The target was zinc finger CCCH domain-containing protein 19 (NERD) of Arabidopsis thaliana.

Target sequence: SDETMEWASKELLDLVVHMRRGDRSFLPMLEVQTLLLAYIKRYNLRDPRRKSQVICDSRLQNLFGKSHVGHFEMLNLLDSHFLK

Starting antibody Fv, numbered sequentially along each chain: VH: QVQLVESGGGVVQPGRSLRLSCTASGFTFHDYDMNWVRQAPGKGLEWVAAISYDGRTKYYADSVKGRFTISRDNSKNILFLQMDSLRLEDTAVYYCARDDWANSFDYWGQGTLVTFSS VL: DIQMTQSPSSVSASVGDRVTITCRASQGIHSWLAWYQQKPGKAPKLLIYDASSLQSGVPSRFSGSGSGSDFTLTISSLQPEDFATYYCQQTNTMPYTFGGGTKVEHK

Predicted structure:
């Protein structure tokens, strides 16, 4: 069935639940962006050579569909993961 | 020695267009996102637009959406700001800035002034 | 959009004074905050990034602190070259936004 009761894709909810210790309550786009950046910093995912890019771990690869993603590119891609 | 040099500012009439350029040297231009920031005379700093390192992703401040277009030519190391339908409130010094994401805007150009005449 | 509220708008100080400037974000931005110095007729210069990290070449009398929504720039002993306008900026979320500035001027 459609996931009309969830506000975000499975991939985005996985990130949110991970960062918020199980809390899957709705977050507006600005707070999701904040969590994503905190995640990247926490796991040291920034490319040390190409400063504008992120080296995706398995969770971010599931979310963005790429092994590397540009900083601005990933922020733009988040919109499609909001379902309501 | 990172260097950013803006050009293309000048005196124009409202409603007209102007294209600003920012020539980059001293670093690998296509590795960095870039931004335009403006400052009206006697006022604070206002972010205007950003463009990703590869030119594919662009963001604009609401005040300029639909009127300004940011672009870049990575083969020539030039950042551009095409400003259409100019208004009096666009009067400002326009700066280009290198976006070192983790290290914020670490290098800025000297700025180029955009003003109006009747 | 994230509003950045900077205070005070100006401060009169003497060489040797400790100067404290504050910046408040309208929502949490973790540590995605920078401080810039700008002198008349010049481009802004990065002082502090990531809330508390000192940019290369910036004197150690400058320091930044805070996280979340409340941030402080401190000049421990004001020098003559420190009279300038200071801006905070968040880079957590587009659009990037600056505080309104704090002018530090001669008493």
């Amino acid at each position: 069935s459609d996931e009309t009761m969830e506000w975000a894709s499975k991939e985005l909810l996985d990130l949110v639940v991970h960062m918020r210790r199980g809390d899957r309550s709705f977050l507006p786009m600005l707070e999701v962006q904040t969590l994503l950046l905190a995640y990247i910093k926490r796991y040291n995912l920034r490319d040390p050579r190409r400063k504008s890019q992120v080296i995706c771990d398995s969770r971010l690869q599931n979310l963005f569909g790429k092994s590397h993603v540009g900083h601005f590119e990933m922020l733009n891609l988040l919109d499609s993961h909001f379902l309501k | 020695q990172v260097q950013l040099v803006e050009s293309g500012g000048g005196v124009v009439q409202p409603g007209r267009s102007l294209r600003l350029s920012c020539t980059a040297s001293g670093f690998t231009f296509h590795d960095y996102d870039m931004n335009w920031v403006r400052q009206a005379p006697g006022k604070g700093l206002e972010w205007v637009a950003a463009i990703s390192y590869d030119g594919r992703t662009k963001y604009y401040a609401d005040s300029v959406k639909g009127r300004f277009t940011i672009s870049r030519d990575n083969s020539k190391n030039i950042l551009f700001l095409q400003m259409d339908s100019l208004r009096l409130e666009d009067t400002a010094v326009y700066y280009c800035a290198r976006d070192d994401w983790a290290n914020s805007f670490d290098y800025w150009g000297q700025g180029t002034l955009v003003t109006f005449s009747s | 959009d994230i509003q950045m509220t900077q205070s005070p708008s100006s401060v009169s100080a003497s060489v040797g004074d400790r100067v404290t400037i504050t910046c408040r974000a309208s929502q949490g931005i973790h540590s995605w905050l920078a401080w810039y110095q700008q002198k008349p007729g010049k481009a802004p210069k990065l002082l502090i990034y990531d809330a508390s990290s000192l940019q290369s070449g910036v004197p150690s009398r400058f320091s930044g602190s805070g996280s979340g929504s409340d941030f402080t720039l401190t000049i421990s002993s004001l020098q003559p070259e420190d009279f300038a306008t200071y801006y905070c900026q968040q880079t957590n979320t587009m659009p990037y936004t600056f505080g309104g500035g704090t002018k530090v001027e001669h008493k």

All structures and effects on binding described here were predicted by computation, and none was measured in the laboratory.

The first mutant carried light S31Q, which replaced a CDR-L1 serine that formed a hydrogen bond with target Lys41. Following this substitution, the antibody was predicted to bind far more weakly, and the starting design remained the parent sequence. No reliable binding arrangement emerged. The longer glutamine may not have fitted where the small serine met the lysine.

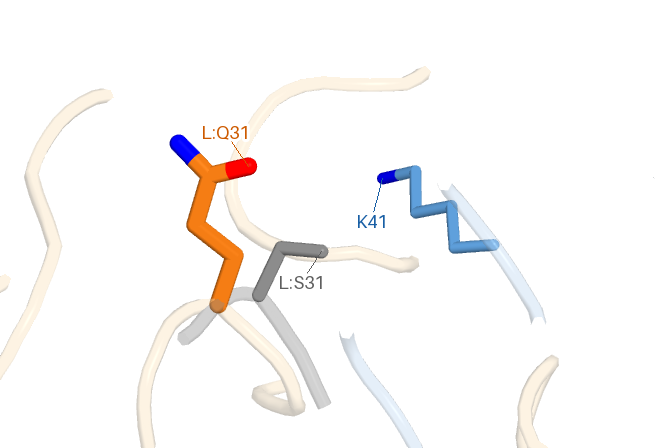
Light S31Q near target Lys41, with the old side chain in gray, the new one in orange and the target in blue. Dashes in these pictures mark polar contacts in a single prediction; the discussion ignores those that don't recur across predictions.

Light M94F changed a CDR-L3 methionine that rested against target Phe72. The mutant was predicted to be affinity-enhancing and became the parent sequence. The phenylalanine kept that contact and also reached target Leu75, suggesting that a rigid ring covered this hydrophobic helical surface more fully. Elsewhere, heavy Asp33 gained contact with target Ser52, while heavy Asp31 lost its salt bridge to target Arg50.

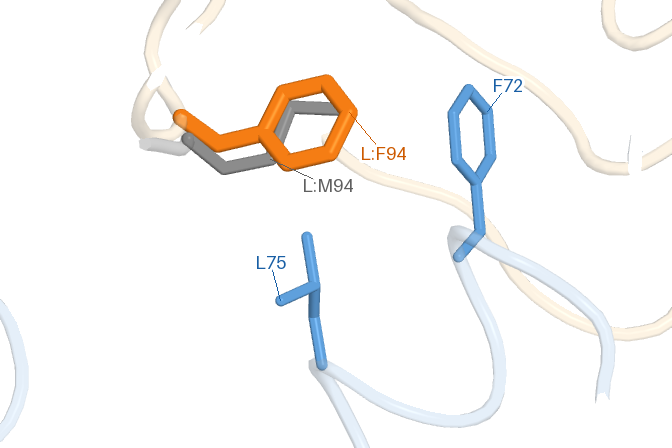
Light M94F with target Phe72 and Leu75.

Light D50A removed the CDR-L2 carboxylate that formed a salt bridge with target Lys41. The substitution was expected to disfavor complex formation strongly and was not retained. The antibody could no longer be placed on the target with confidence, plausibly because alanine left the lysine without a compensating charge.

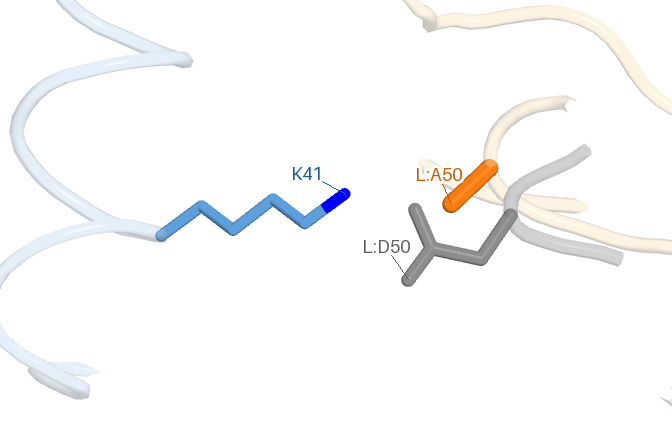
Light D50A with target Lys41.

Heavy N35F introduced a ring in CDR-H1, where the asparagine had made no consistent target contact. Its computed effect on binding was unfavorable, and the parent sequence stood. The phenylalanine packed against target Phe72, and heavy Asp31 gained salt bridges to target Arg49 and Arg50. However, heavy Tyr59 lost its hydrogen bond to the target Phe72 backbone, and packing against target Lys51 and Ser52 was reduced. The added bulk may have displaced its neighbors.

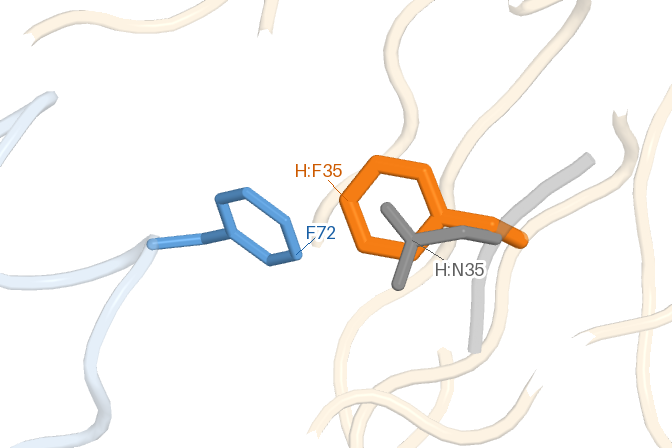
Heavy N35F with target Phe72.

Heavy D99M replaced a CDR-H3 aspartate that only grazed target Phe72. The modeled complex suggested looser binding than with the parent sequence, which was kept. Methionine packed against that phenylalanine, and the loop gained hydrogen bonds to target Arg46, but heavy Trp101 lost contact with target Ile40 and Val54. The new packing thus appeared to cost the tryptophan part of its hydrophobic seat.

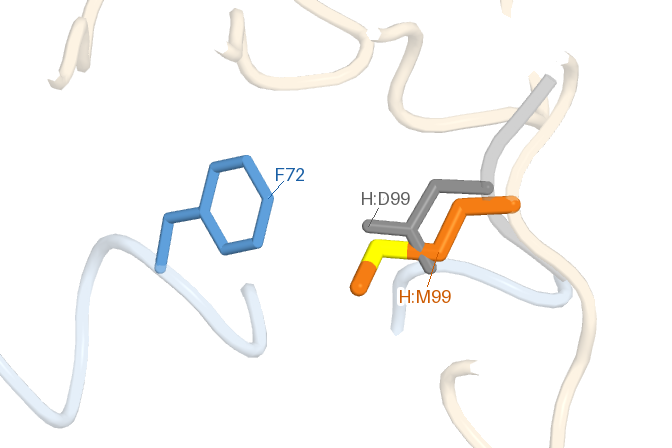
Heavy D99M with target Phe72.

Heavy N35H returned to the CDR-H1 asparagine that lacked a steady target contact. With this substitution, predicted binding improved, and it joined light M94F in the parent sequence. Histidine only brushed target Phe72, and heavy Ala102 lost contact with target Arg46, so the contacts did not explain the gain. A modest, polar ring may have supported the surrounding loops without the crowding suspected for phenylalanine.

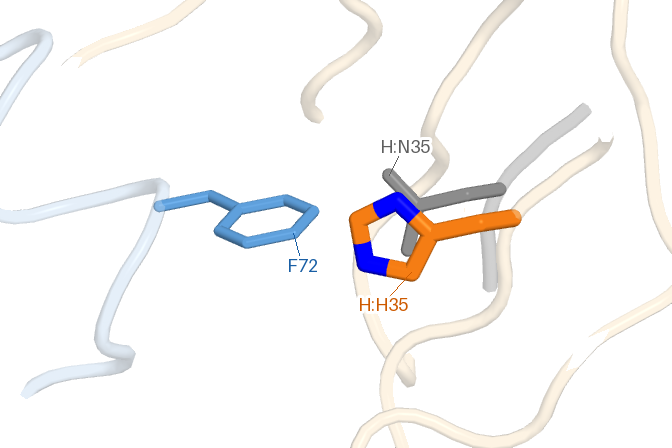
Heavy N35H with target Phe72.

The next mutant combined heavy N103S, at a CDR-H3 position without steady target contact, with light N92A, at a CDR-L3 asparagine hydrogen-bonded to target Thr34. Following these substitutions, the antibody was predicted to bind more weakly, and neither was kept. The serine likewise made no lasting contact, while the alanine lay only lightly against target Thr34 and Leu37. Loss of the hydrogen bond may have outweighed new polar contacts elsewhere, including a salt bridge from heavy Asp100 to target Arg46, although the effects of the two substitutions could not be separated.

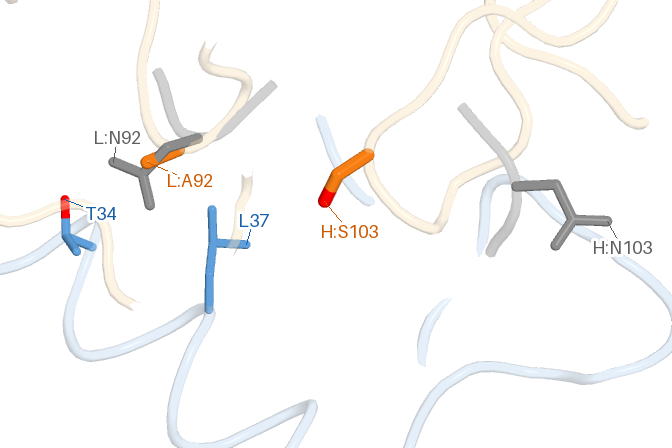
Light N92A and heavy N103S with target Thr34 and Leu37.

Heavy N103S, at the same noncontacting position, was then paired with light F94Y, which added a hydroxyl to the ring lying against target Phe72. This mutant was predicted to be strongly affinity-lowering and was set aside. Its placement on the target was uncertain. A hydroxyl could be costly to bury on a hydrophobic surface, but the serine, present in both double mutants, might also have contributed.

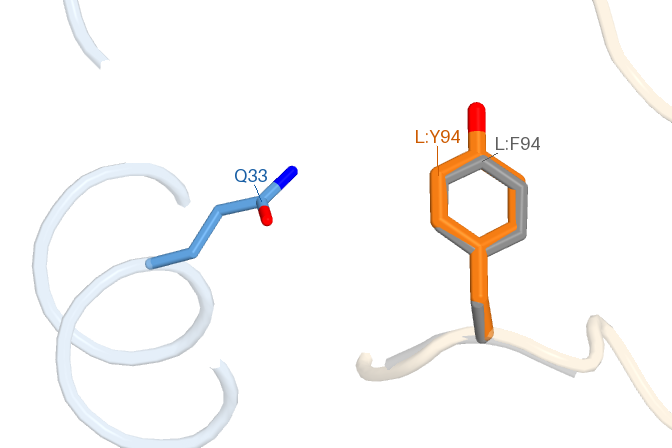
Light F94Y with target Gln33, the parent antibody superimposed on the mutant's pose.

Heavy N103D placed a negative charge at that CDR-H3 position, and was accompanied by light H30R, at a CDR-L1 histidine that touched target Ala38. Together they were expected to favor complex formation strongly, and both entered the parent sequence. The aspartate formed a salt bridge with target Arg46, which also gained a hydrogen bond from the heavy Trp101 backbone. Light Arg30 extended across target Thr34 and Ala38. Charge pairing and broader coverage of the helix were both plausible causes, and neither substitution could be credited alone.

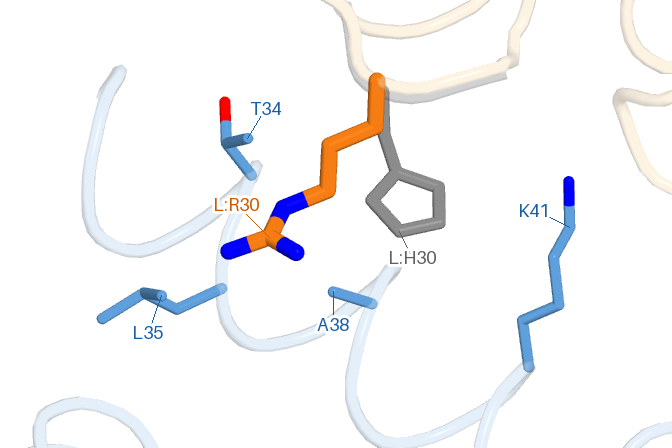
Light H30R with target Thr34, Leu35, Ala38 and Lys41.

Heavy I51W enlarged a CDR-H2 residue in marginal contact with target Phe72, while light W32Y, in the same mutant, reduced a CDR-L1 ring that covered target Leu37 and Lys41. The computed effect on binding was highly unfavorable, and the pair was dropped. No dependable complex was obtained. Crowding within CDR-H2, poorer coverage of the target helix, or both could have been responsible.

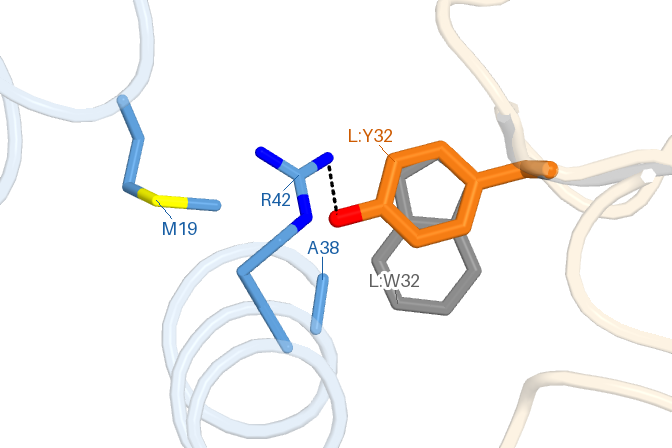
Light W32Y with target Met19, Ala38 and Arg42, the parent antibody superimposed on the mutant's pose.

Heavy Y32D replaced a CDR-H1 tyrosine that lay against target Lys51. Modeling suggested much looser binding than with the parent sequence, which was retained. The mutant had no well-defined binding mode. Although aspartate could in principle pair with lysine, the result suggested that the ring's packing against this long side chain mattered more than an opposite charge.

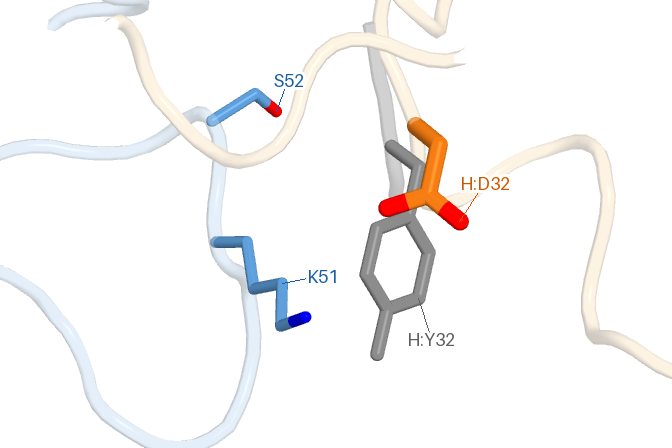
Heavy Y32D with target Lys51 and Ser52.

Heavy H35W enlarged the CDR-H1 histidine that skimmed target Phe72. Here predicted binding suffered greatly, and histidine was kept. Tryptophan packed against target Phe72, and light Tyr96 gained contacts with target His71. As with heavy N35F, however, heavy Tyr59 lost its hydrogen bond to the target Phe72 backbone. Light Gln27 and Arg30 also parted from target Leu30 and Thr34, respectively, consistent with a bulky ring shifting the wider interface.

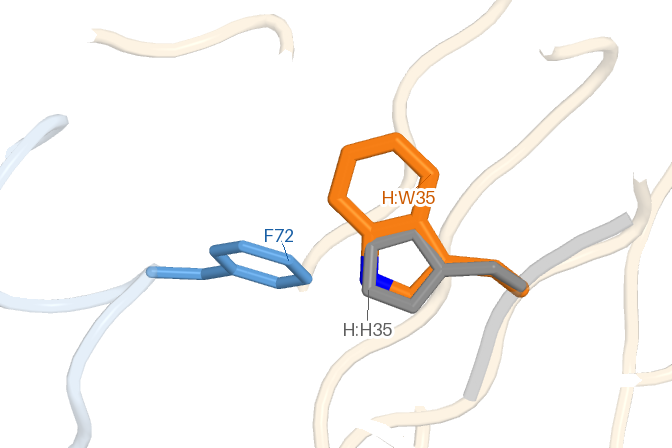
Heavy H35W with target Phe72.

Heavy A102S added a hydroxyl to a CDR-H3 alanine in slight contact with target His71. Following this substitution, the antibody was predicted to bind far more weakly, and the parent sequence was unchanged. The serine formed a hydrogen bond with that histidine, and salt bridges to target Lys41 and Arg50 appeared elsewhere. Yet heavy Asp100 lost its salt bridge to target Lys51, and the heavy Trp101 backbone lost hydrogen bonds to target Arg46 and Lys51. Accommodating the hydroxyl probably rearranged the loop.

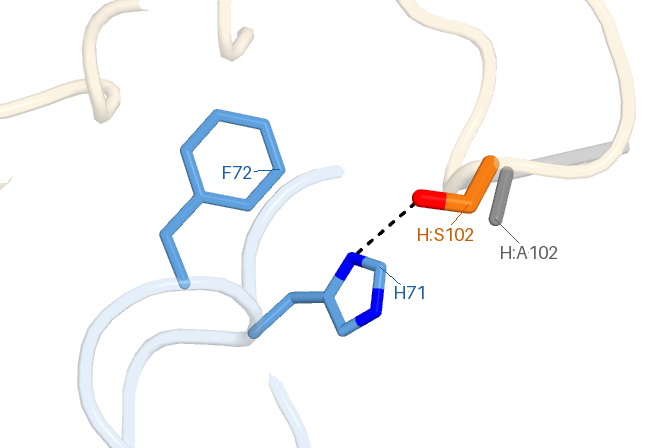
Heavy A102S with target His71 and Phe72.

Heavy D31R reversed the charge of a CDR-H1 aspartate that formed a salt bridge with target Arg49, touched Arg50 and made backbone hydrogen bonds to Lys51 and Ser52 in the same target loop. The mutant was predicted to be strongly affinity-lowering and was rejected. It could not be positioned reliably, most likely because this basic loop repelled the arginine.

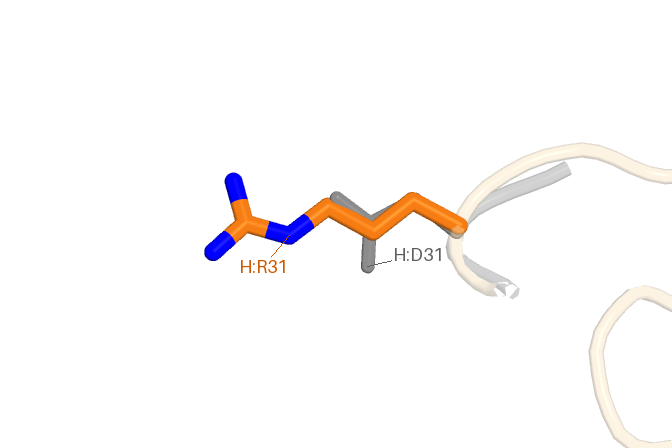
Heavy D31R, with the parent antibody superimposed on the mutant's pose and no target residue near enough to be drawn.

The highest-ranked design carried heavy N35H and N103D together with light H30R and M94F. Its interface was modeled with confidence, and its predicted binding was far better than that of the starting antibody.

Final sequence: VH: QVQLVESGGGVVQPGRSLRLSCTASGFTFHDYDMHWVRQAPGKGLEWVAAISYDGRTKYYADSVKGRFTISRDNSKNILFLQMDSLRLEDTAVYYCARDDWADSFDYWGQGTLVTFSS VL: DIQMTQSPSSVSASVGDRVTITCRASQGIRSWLAWYQQKPGKAPKLLIYDASSLQSGVPSRFSGSGSGSDFTLTISSLQPEDFATYYCQQTNTFPYTFGGGTKVEHK

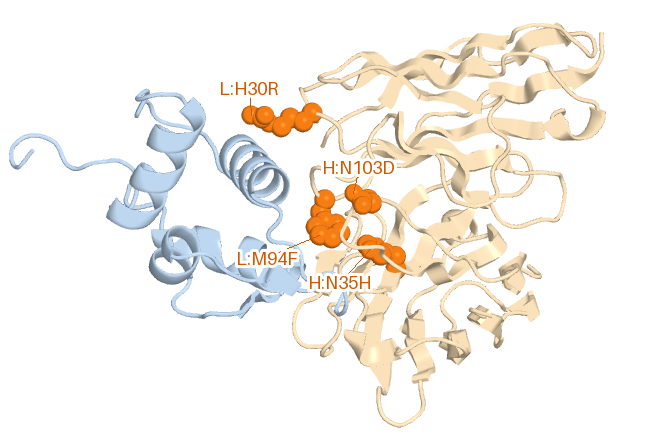
The whole final complex, with the target in pale blue, the antibody in pale orange and the side chains that differ from the start as orange spheres.

Overall, the predictions favored acidic side chains opposite the target's basic loop, with heavy Asp31, Asp100 and Asp103 meeting target Arg49, Lys51 and Arg46, respectively. Aromatic packing accompanied these charges: heavy Tyr32 lay against target Lys51, and heavy Trp101 sat among target Leu37, Ile40, Val54 and His71. Along the helix bearing target Lys41, the preferred arrangement surrounded that lysine with a small hydroxyl, a carboxylate and a broad ring, supplied by light Ser31, Asp50 and Trp32, while light Arg30 and Asn92 engaged target Thr34. Target Phe72 was best enclosed by CDR-H2, including heavy Tyr59, and the nonpolar ring of light Phe94, with a moderately sized histidine at heavy position 35. The preferences at heavy position 103 and light positions 30, 32 and 92 were less certain, since they rested on double mutants.

The predictions disfavored a positive charge facing the basic loop, altered partners for target Lys41, loss of the ring at heavy position 32, bulky hydrophobic residues at heavy positions 35 and 99, and a hydroxyl on heavy Ala102. A new local contact did not improve predicted binding when it unsettled CDR-H3 or the hydrogen bond from heavy Tyr59 to target Phe72.